# Editing a nanobody against a lactose-specific IIa component

The target is the lactose-specific IIa component of the PTS system from Peptoniphilaceae.

Target sequence: MDEIEKEYELAFNIIVLAGESRSLSNESMDATENFDFESSENLIKKAQEQFYECHKLHAELLTNEANGDKYDVNIIMVHAQDHLTLATMAIDNAKRLLKLYKKLKKMEGGK

Starting nanobody, numbered sequentially rather than by an antibody scheme: QVQLQESGGGLVQAGGSLRLSCAASGNISKYDSMGWYRQAPGKEREFVAAIYPGGITYYADSVKGRFTISRDNAKNTVYLQMNSLKPEDTAVYYCASLVRGYWGQGTQVTVSS

Backbone model:
């Protein structure tokens, strides 16, 4: 198996999984802005479940590197790391926005 | 530049508990993904636990239910609470910044039977 081909596959898988998680987080924020907190909470849960698959690839990559495997730093792998980071930030932002909107709703008298 | 320094290791009897700390210098924040790895004598380094932004945590199957990763962003510190320790947990434990690739120097944990 070509090591370059394996690297591309790993990077693409991380990009796809992280992107799907980020999309769910963004949908959660849309639901939050419409005061649909049940949908928002469900979407955050799904985003975290999707990110777990991305985490498994990320943790394996770091484990293999720590044990002496060498991965070339290339644009595709750097791009994959960016997507992973953005996905985790999107989940955090979605949770913070939900907390804020729940406070706003409570201030309006509990609707 | 980030520097990671582990502490809290030591000798403990099976069934006991330890709490490891990882103090970070520099610009480590609640937005960084942090983790713990370990390496037993004669074995490869293996994943133990990770904490991501948003309170997302993951654990290796071998430690799930016994270990807890947490962090205190005000103190720029990550913790690993290790309960119900077993001799097989004996290892050097390393703190890591998962995305940025920084490693600490390691702290020895020895669990006696």

All structures here are computer-generated, and every effect on binding is predicted from them, not measured.

## The CDR2 and CDR3 loops

Step 1. What happens when the starting nanobody takes Y52M, G54N, I56Q and V99Y? In CDR2, binder Tyr52 lies against target Phe51, His55 and Thr88 and hydrogen-bonds to His55 and His58. The Gly54 backbone bonds to target Lys95, and Ile56 touches target Ile91. Val99 in CDR3 only grazes the target.

Result: The variant underperforms in silico, so the starting design remains the parent, the best design so far. No reliable binding pose emerges. Losing the Tyr52 ring and its hydrogen bonds is a plausible cause, but the four edits cannot be separated.

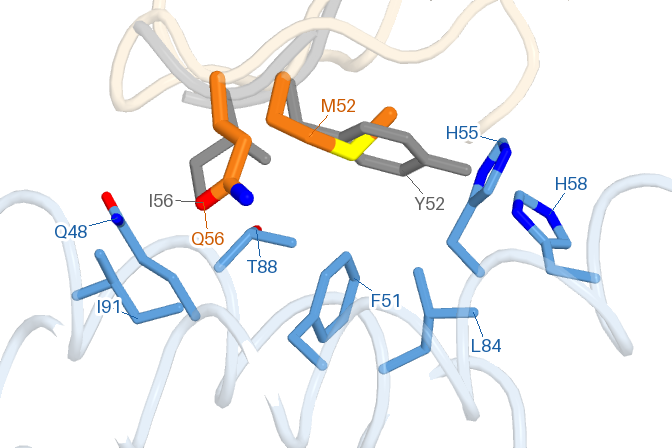
Y52M and I56Q overlaid on the parent's pose, with old side chains gray, new ones orange, and target residues including Phe51, His55, His58 and Ile91 blue. Each close-up shows one of several predicted models, with close polar atoms joined by dashes; only those that persist from model to model count as bonds in the text.

Step 2. How do D32S, I56S, Y58N and L98R fare together? Binder Asp32 in CDR1 has no steady partner, while Ile56 meets target Ile91 and Leu98 meets target Leu62. Binder Tyr58 rests on target Phe51, Tyr52 and His55 and hydrogen-bonds to the backbone of that tyrosine.

Result: Predicted affinity decreases, and the edits are dropped. The variant cannot be placed with confidence, perhaps because three packing side chains become polar or charged at once.

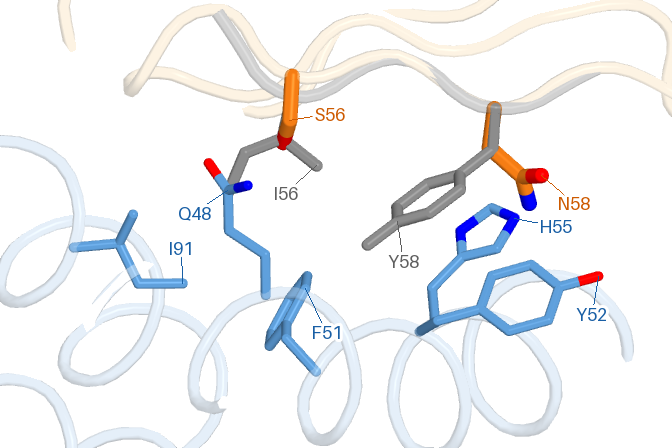
Y58N and I56S overlaid on the parent's pose, near target Phe51, Tyr52, His55 and Ile91.

Step 3. What about G54Y, Y58F, L98M and V99S? Binder Gly54 offers only its backbone bond to target Lys95, and Tyr58 covers the target's aromatic patch of Phe51, Tyr52 and His55. In CDR3, Leu98 touches target Leu62, while Val99 skims target His58, Gln81, Leu84 and Thr85.

Result: This variant far outperforms the parent in silico and replaces it. Tyr54 trades the backbone bond for packing against target Thr88, Met89 and Asp92, and Phe58 holds the aromatic patch without a hydrogen bond. Met98 contacts target His58, Ala59 and Leu62, with a backbone hydrogen bond to His58, while Ser99 stays marginal. Broader packing probably explains the gain, though this step isolates no single edit.

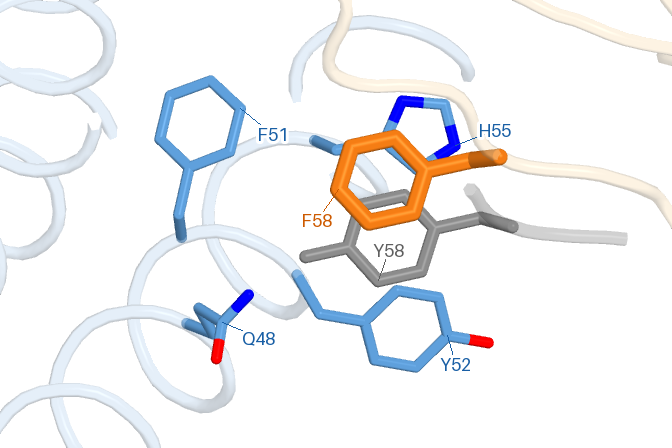
Y58F beside target Gln48, Phe51, Tyr52 and His55.

Step 4. How does the new parent respond to P53V, I56T, S97N and S99D? Binder Pro53 sits on target Thr88, and Ile56 now touches target Phe51 and Thr88. In CDR3, Ser97 just brushes target Leu62, as Ser99 does target His58 and Gln81.

Result: The set is predicted to be strongly deleterious and is discarded. There is no dependable pose to inspect. Proline may hold CDR2 in shape, and threonine offers less nonpolar surface than isoleucine, but the CDR3 edits could also contribute.

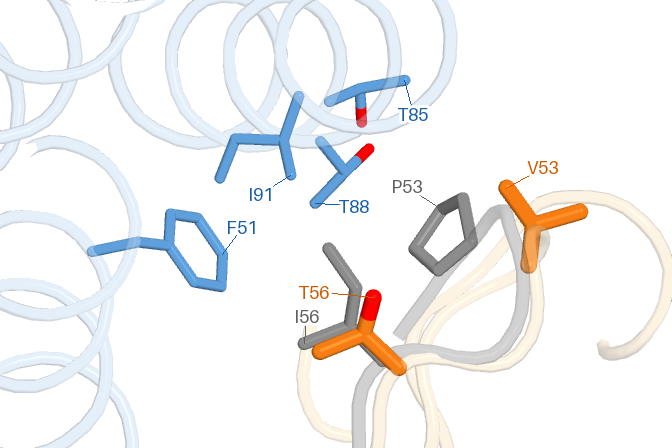
I56T and P53V superimposed on the parent's pose, with target Phe51, Thr85, Thr88 and Ile91.

Step 5. What does M98R do alone? Binder Met98 lies against target His58, Ala59 and Leu62 and has a backbone hydrogen bond to His58.

Result: Predicted affinity decreases sharply, so Met98 stays. Modelling finds no convincing complex. This largely nonpolar patch probably suits a long, charged side chain poorly, since burying a charge is costly without an opposite charge beside it.

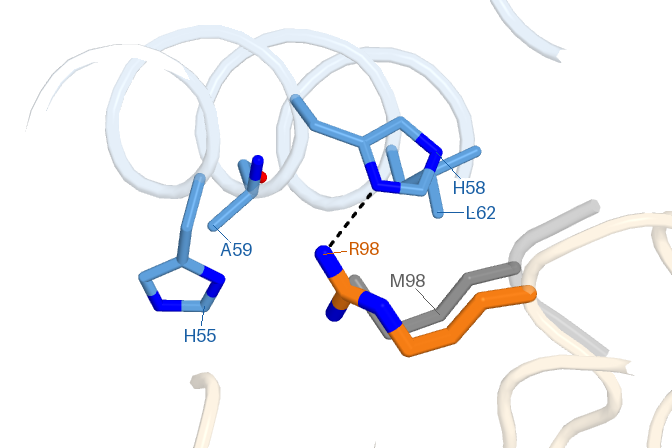
M98R with target His55, His58, Ala59 and Leu62.

Step 6. What follows from Y54A and F58Y? Binder Tyr54 spans target Thr88, Met89 and Asp92, while Phe58 covers target Phe51, Tyr52 and His55.

Result: The pair is expected to hurt and is not kept. Ala54 reaches only target Asp92, and binder Ile56 loses its hold on target Phe51 and Thr88. Tyr58 retains the aromatic contacts and adds a hydrogen bond to the backbone of target Gln48, so the missing ring at position 54 seems the likelier cause.

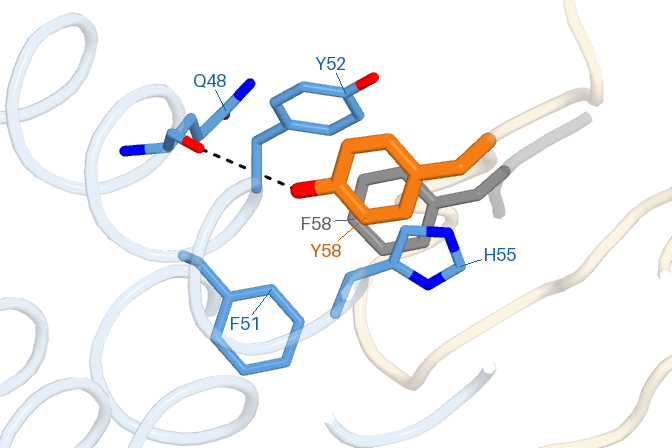
F58Y next to target Gln48, Phe51, Tyr52 and His55.

Step 7. Where do Y52L and I56N lead? Binder Tyr52 presses against target Phe51, His55 and His58, hydrogen-bonding to both histidines. Ile56 leans on target Phe51 and Thr88.

Result: The variant underperforms badly in silico, with no trustworthy pose, and the parent stands. Leucine cannot make tyrosine's side-chain hydrogen bonds, and asparagine puts a polar amide where isoleucine meets a ring. Either change could be responsible.

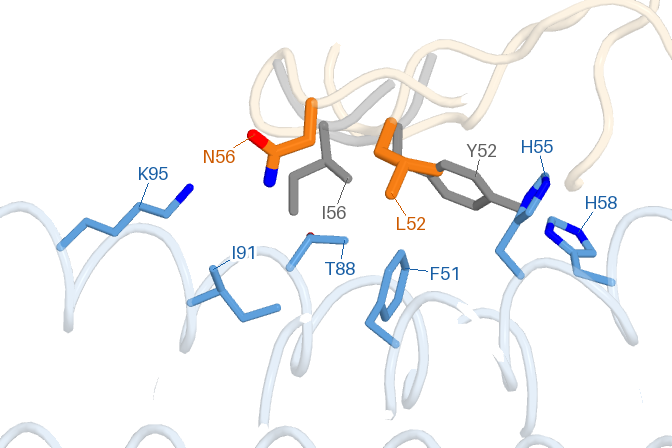
Y52L and I56N laid onto the parent's pose, among target Phe51, His55, His58 and Thr88.

Step 8. What is the effect of M98N? This puts a short, neutral amide in place of the CDR3 methionine that contacts target His58, Ala59 and Leu62.

Result: Asparagine is predicted to be highly deleterious, and Met98 is retained. The binding geometry is uncertain. Together with M98R, this suggests that the site needs nonpolar bulk, and that avoiding a charge is not enough.

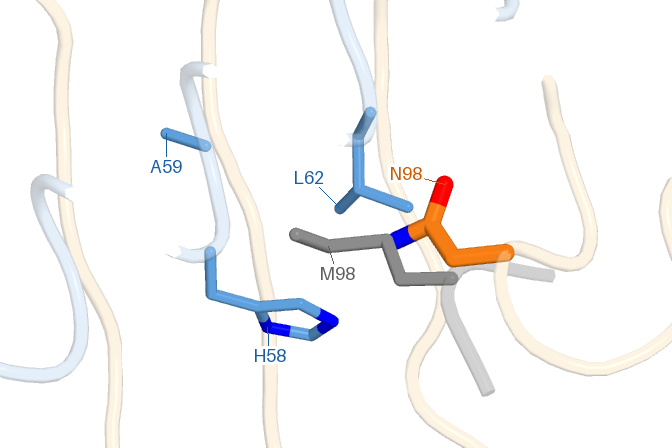
M98N beside target His58, Ala59 and Leu62.

## CDR1 and the CDR2 aromatics

Step 9. What does the charge reversal K30E do? Binder Lys30, in CDR1, makes no lasting contact with the target in the parent.

Result: Predicted affinity increases, and K30E is carried forward. Glu30 has no steady partner either, so direct contacts do not explain the gain. Longer-range electrostatics might, since Lys30 lies near the positively charged target Arg96 in the starting model.

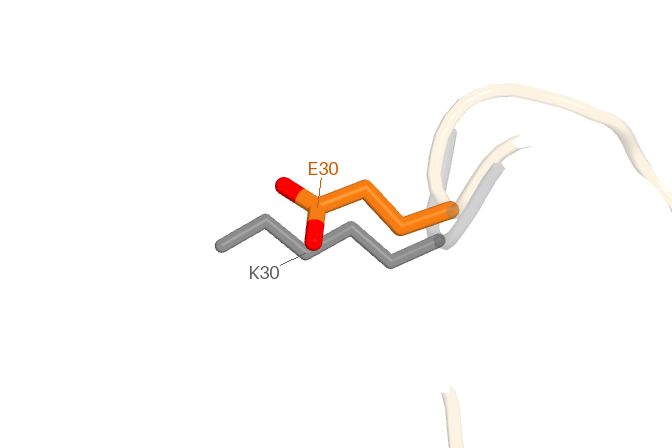
K30E, with no target residue near enough to be drawn.

Step 10. How does Y54N fare by itself? The ring of binder Tyr54 lies across target Thr88, Met89 and Asp92.

Result: This edit is expected to hurt greatly and is rejected. Asn54 keeps only the contact with target Asp92, and binder Ile56 parts from target Phe51. The single edit shows that Tyr54 matters to the prediction, probably because a large ring can cover neighboring turns of the target helix.

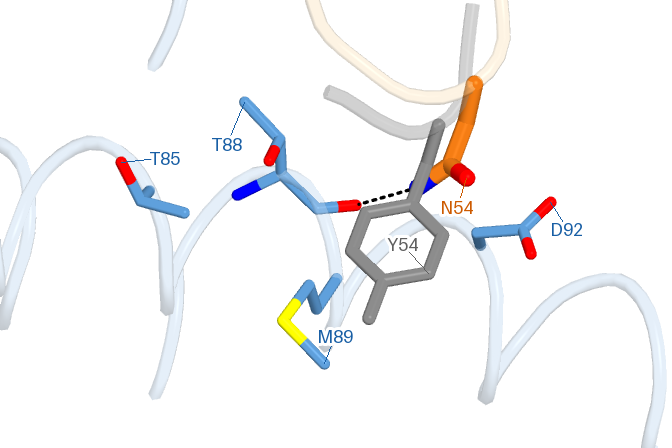
Y54N facing target Thr85, Thr88, Met89 and Asp92.

Step 11. What about the same substitution two residues earlier, Y52N? Binder Tyr52 nestles among target Phe51, His55 and His58, with hydrogen bonds to the two histidines.

Result: Predicted affinity decreases steeply, leaving the parent unchanged. No clear pose is found. Asparagine can form hydrogen bonds, but it is probably too short to reach the same partners, and it has no ring to pack between them.

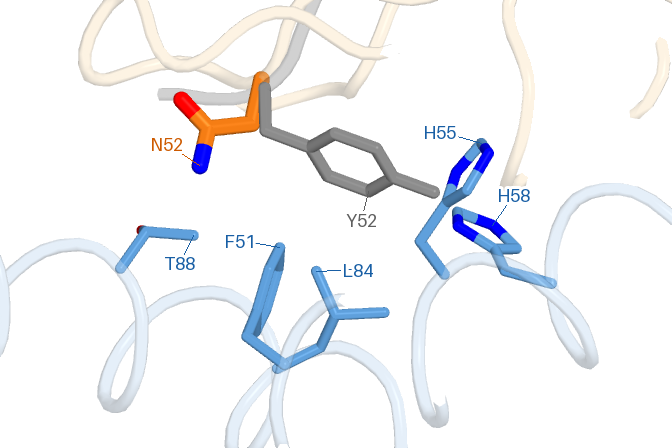
Y52N overlaid on the parent's pose, with target Phe51, His55, His58, Leu84 and Thr88.

Step 12. What comes of combining S33T, Y54D, F58Y and S97V? Binder Ser33 in CDR1 and Ser97 in CDR3 lightly touch target His58 and Leu62, respectively. Tyr54 covers target Thr88, Met89 and Asp92, and Phe58 sits on the target's aromatic patch.

Result: In silico, the combination underperforms by a wide margin and is set aside. Without a reliable pose, the cause is open. Y54D is a reasonable suspect, because it removes the ring and would bring a negative charge near target Asp92.

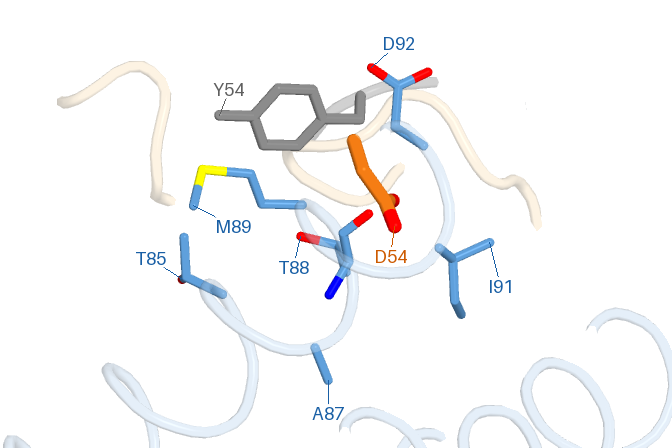
Y54D superimposed on the parent's pose, near target Thr88, Met89, Ile91 and Asp92.

Step 13. How do Y54G and F58N affect the parent? Binder position 54, now against target Thr88, Met89 and Asp92, returns to glycine. Binder Phe58, against target Phe51, Tyr52 and His55, becomes an amide.

Result: The pair is predicted to be severely deleterious, so both rings stay. Gly54 scarcely reaches target Asp92, and Asn58 keeps target Tyr52 and His55 but loses Phe51. Binder Tyr52 also stops packing against target His58. Thinner contact across CDR2 is the likely reason, with each edit's share unknown.

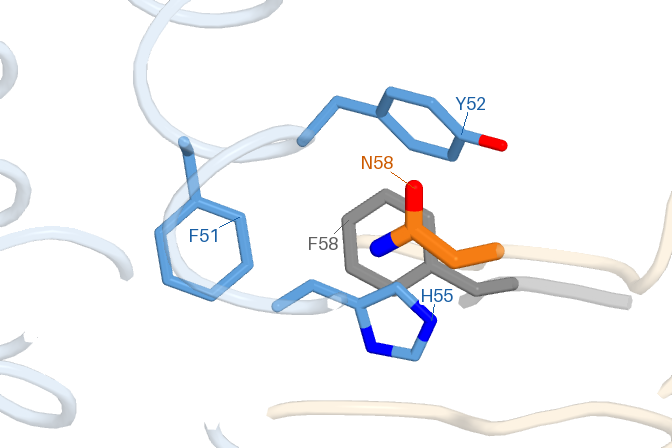
F58N with target Phe51, Tyr52 and His55.

## Binder position 98 and the surrounding loops

Step 14. What happens with F58T and M98V? Both introduce short, branched side chains. Binder Phe58 contacts the target's aromatic patch, and Met98 extends to target His58, Ala59 and Leu62.

Result: A large decrease in predicted affinity rules the pair out, and no firm pose emerges. Threonine may cover too little of the aromatic patch, and valine, although nonpolar, may lack reach. Neither is tested alone.

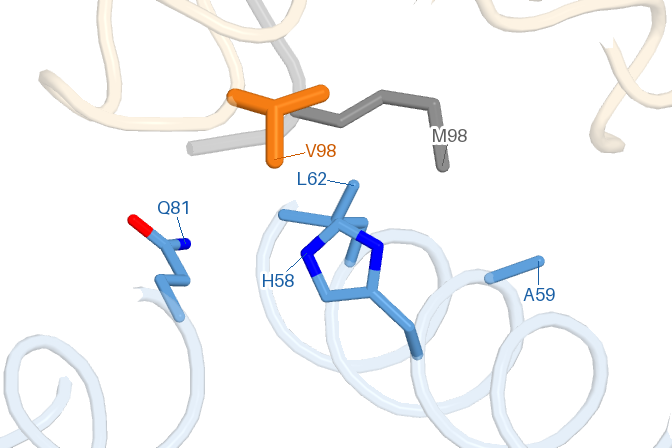
M98V near target His58, Ala59, Leu62 and Gln81.

Step 15. What do M98L and G101F do in CDR3? Binder Met98 touches target His58, Ala59 and Leu62, whereas Gly101 only skims Leu62.

Result: The edits are predicted to be beneficial, and the variant becomes the parent. Leu98 preserves methionine's contacts, including the backbone hydrogen bond to target His58. Phe101 settles against target Leu62 and the target loop residues Tyr71 and Val73. This added hydrophobic contact is the likelier source of the gain, although the edits come together.

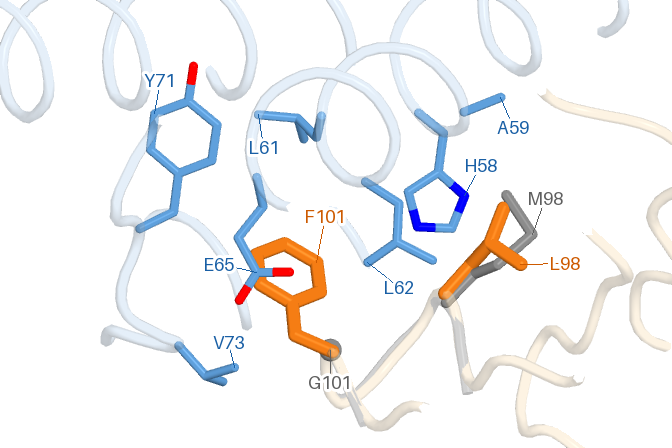
M98L and G101F among target His58, Ala59, Leu62, Tyr71 and Val73.

Step 16. How does this parent take I56R and L98P? Binder Ile56 rests on target Phe51, Thr88 and Ile91. Leu98 meets target His58, Ala59 and Leu62 and makes the backbone bond to His58.

Result: These edits are expected to hurt considerably and are not adopted. Arg56 keeps target Phe51 and Ile91 and hydrogen-bonds to Thr88, but sits near the like-charged target Lys95. Pro98, which has no backbone NH, loses the bond to target His58 and the contact with Ala59. Repulsion and these losses probably outweigh new contacts elsewhere, such as binder Phe101 against target Asp72.

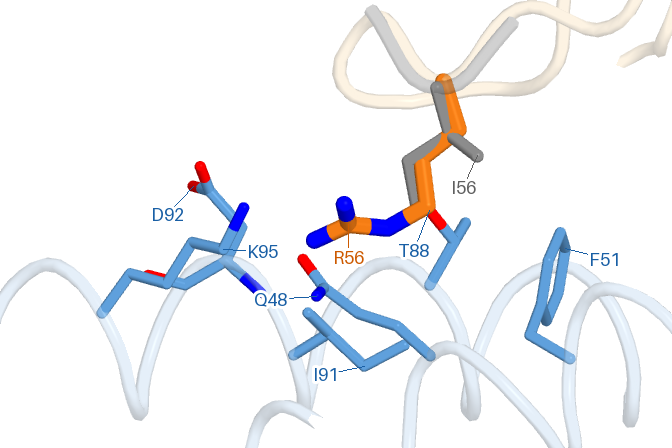
I56R beside target Phe51, Thr88, Ile91 and Lys95.

## The whole interface

The best design comes from step 15 and far outperforms the start in silico, with a confidently modelled interface. It carries K30E, G54Y, Y58F, V99S and G101F, and position 98 is leucine again.

Final sequence: QVQLQESGGGLVQAGGSLRLSCAASGNISEYDSMGWYRQAPGKEREFVAAIYPYGITFYADSVKGRFTISRDNAKNTVYLQMNSLKPEDTAVYYCASLSRFYWGQGTQVTVSS

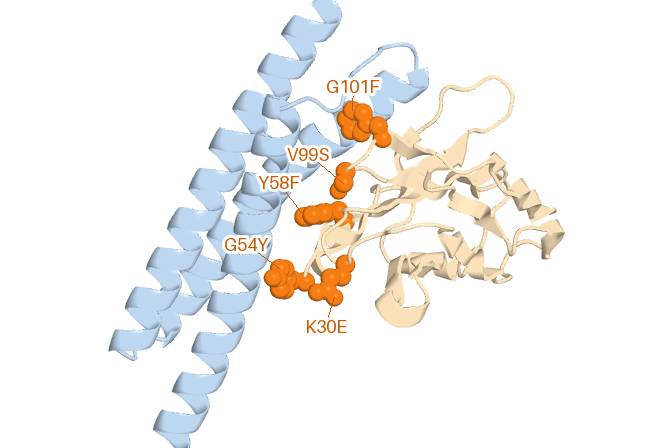
The final complex, with the target pale blue, the binder pale orange and the side chains that differ from the start as orange spheres.

What does this target want from a binder? The predictions favor aromatic and nonpolar side chains spread over its helices. In CDR2, they favor tyrosine at 52 to hydrogen-bond with target His55 and His58, and tyrosine at 54 to cover target Thr88, Met89 and Asp92. A ring at 58, isoleucine at 56 and proline at 53 also appear useful, though that evidence comes from combined edits.

In CDR3, the models prefer leucine or methionine at 98, with its backbone bond intact, and apparently phenylalanine at 101 against target Leu62, Tyr71 and Val73. In CDR1, glutamate is preferred to lysine at 30. The binder's unedited framework residues Tyr37, Glu44, Arg45, Phe47 and Trp103 complete the interface along the target stretch from His55 to Asn67.

The predictions argue against removing the CDR2 rings or putting a polar or charged residue at 98. More tentatively, they disfavor valine or proline at 98 and polar or positive side chains at 56.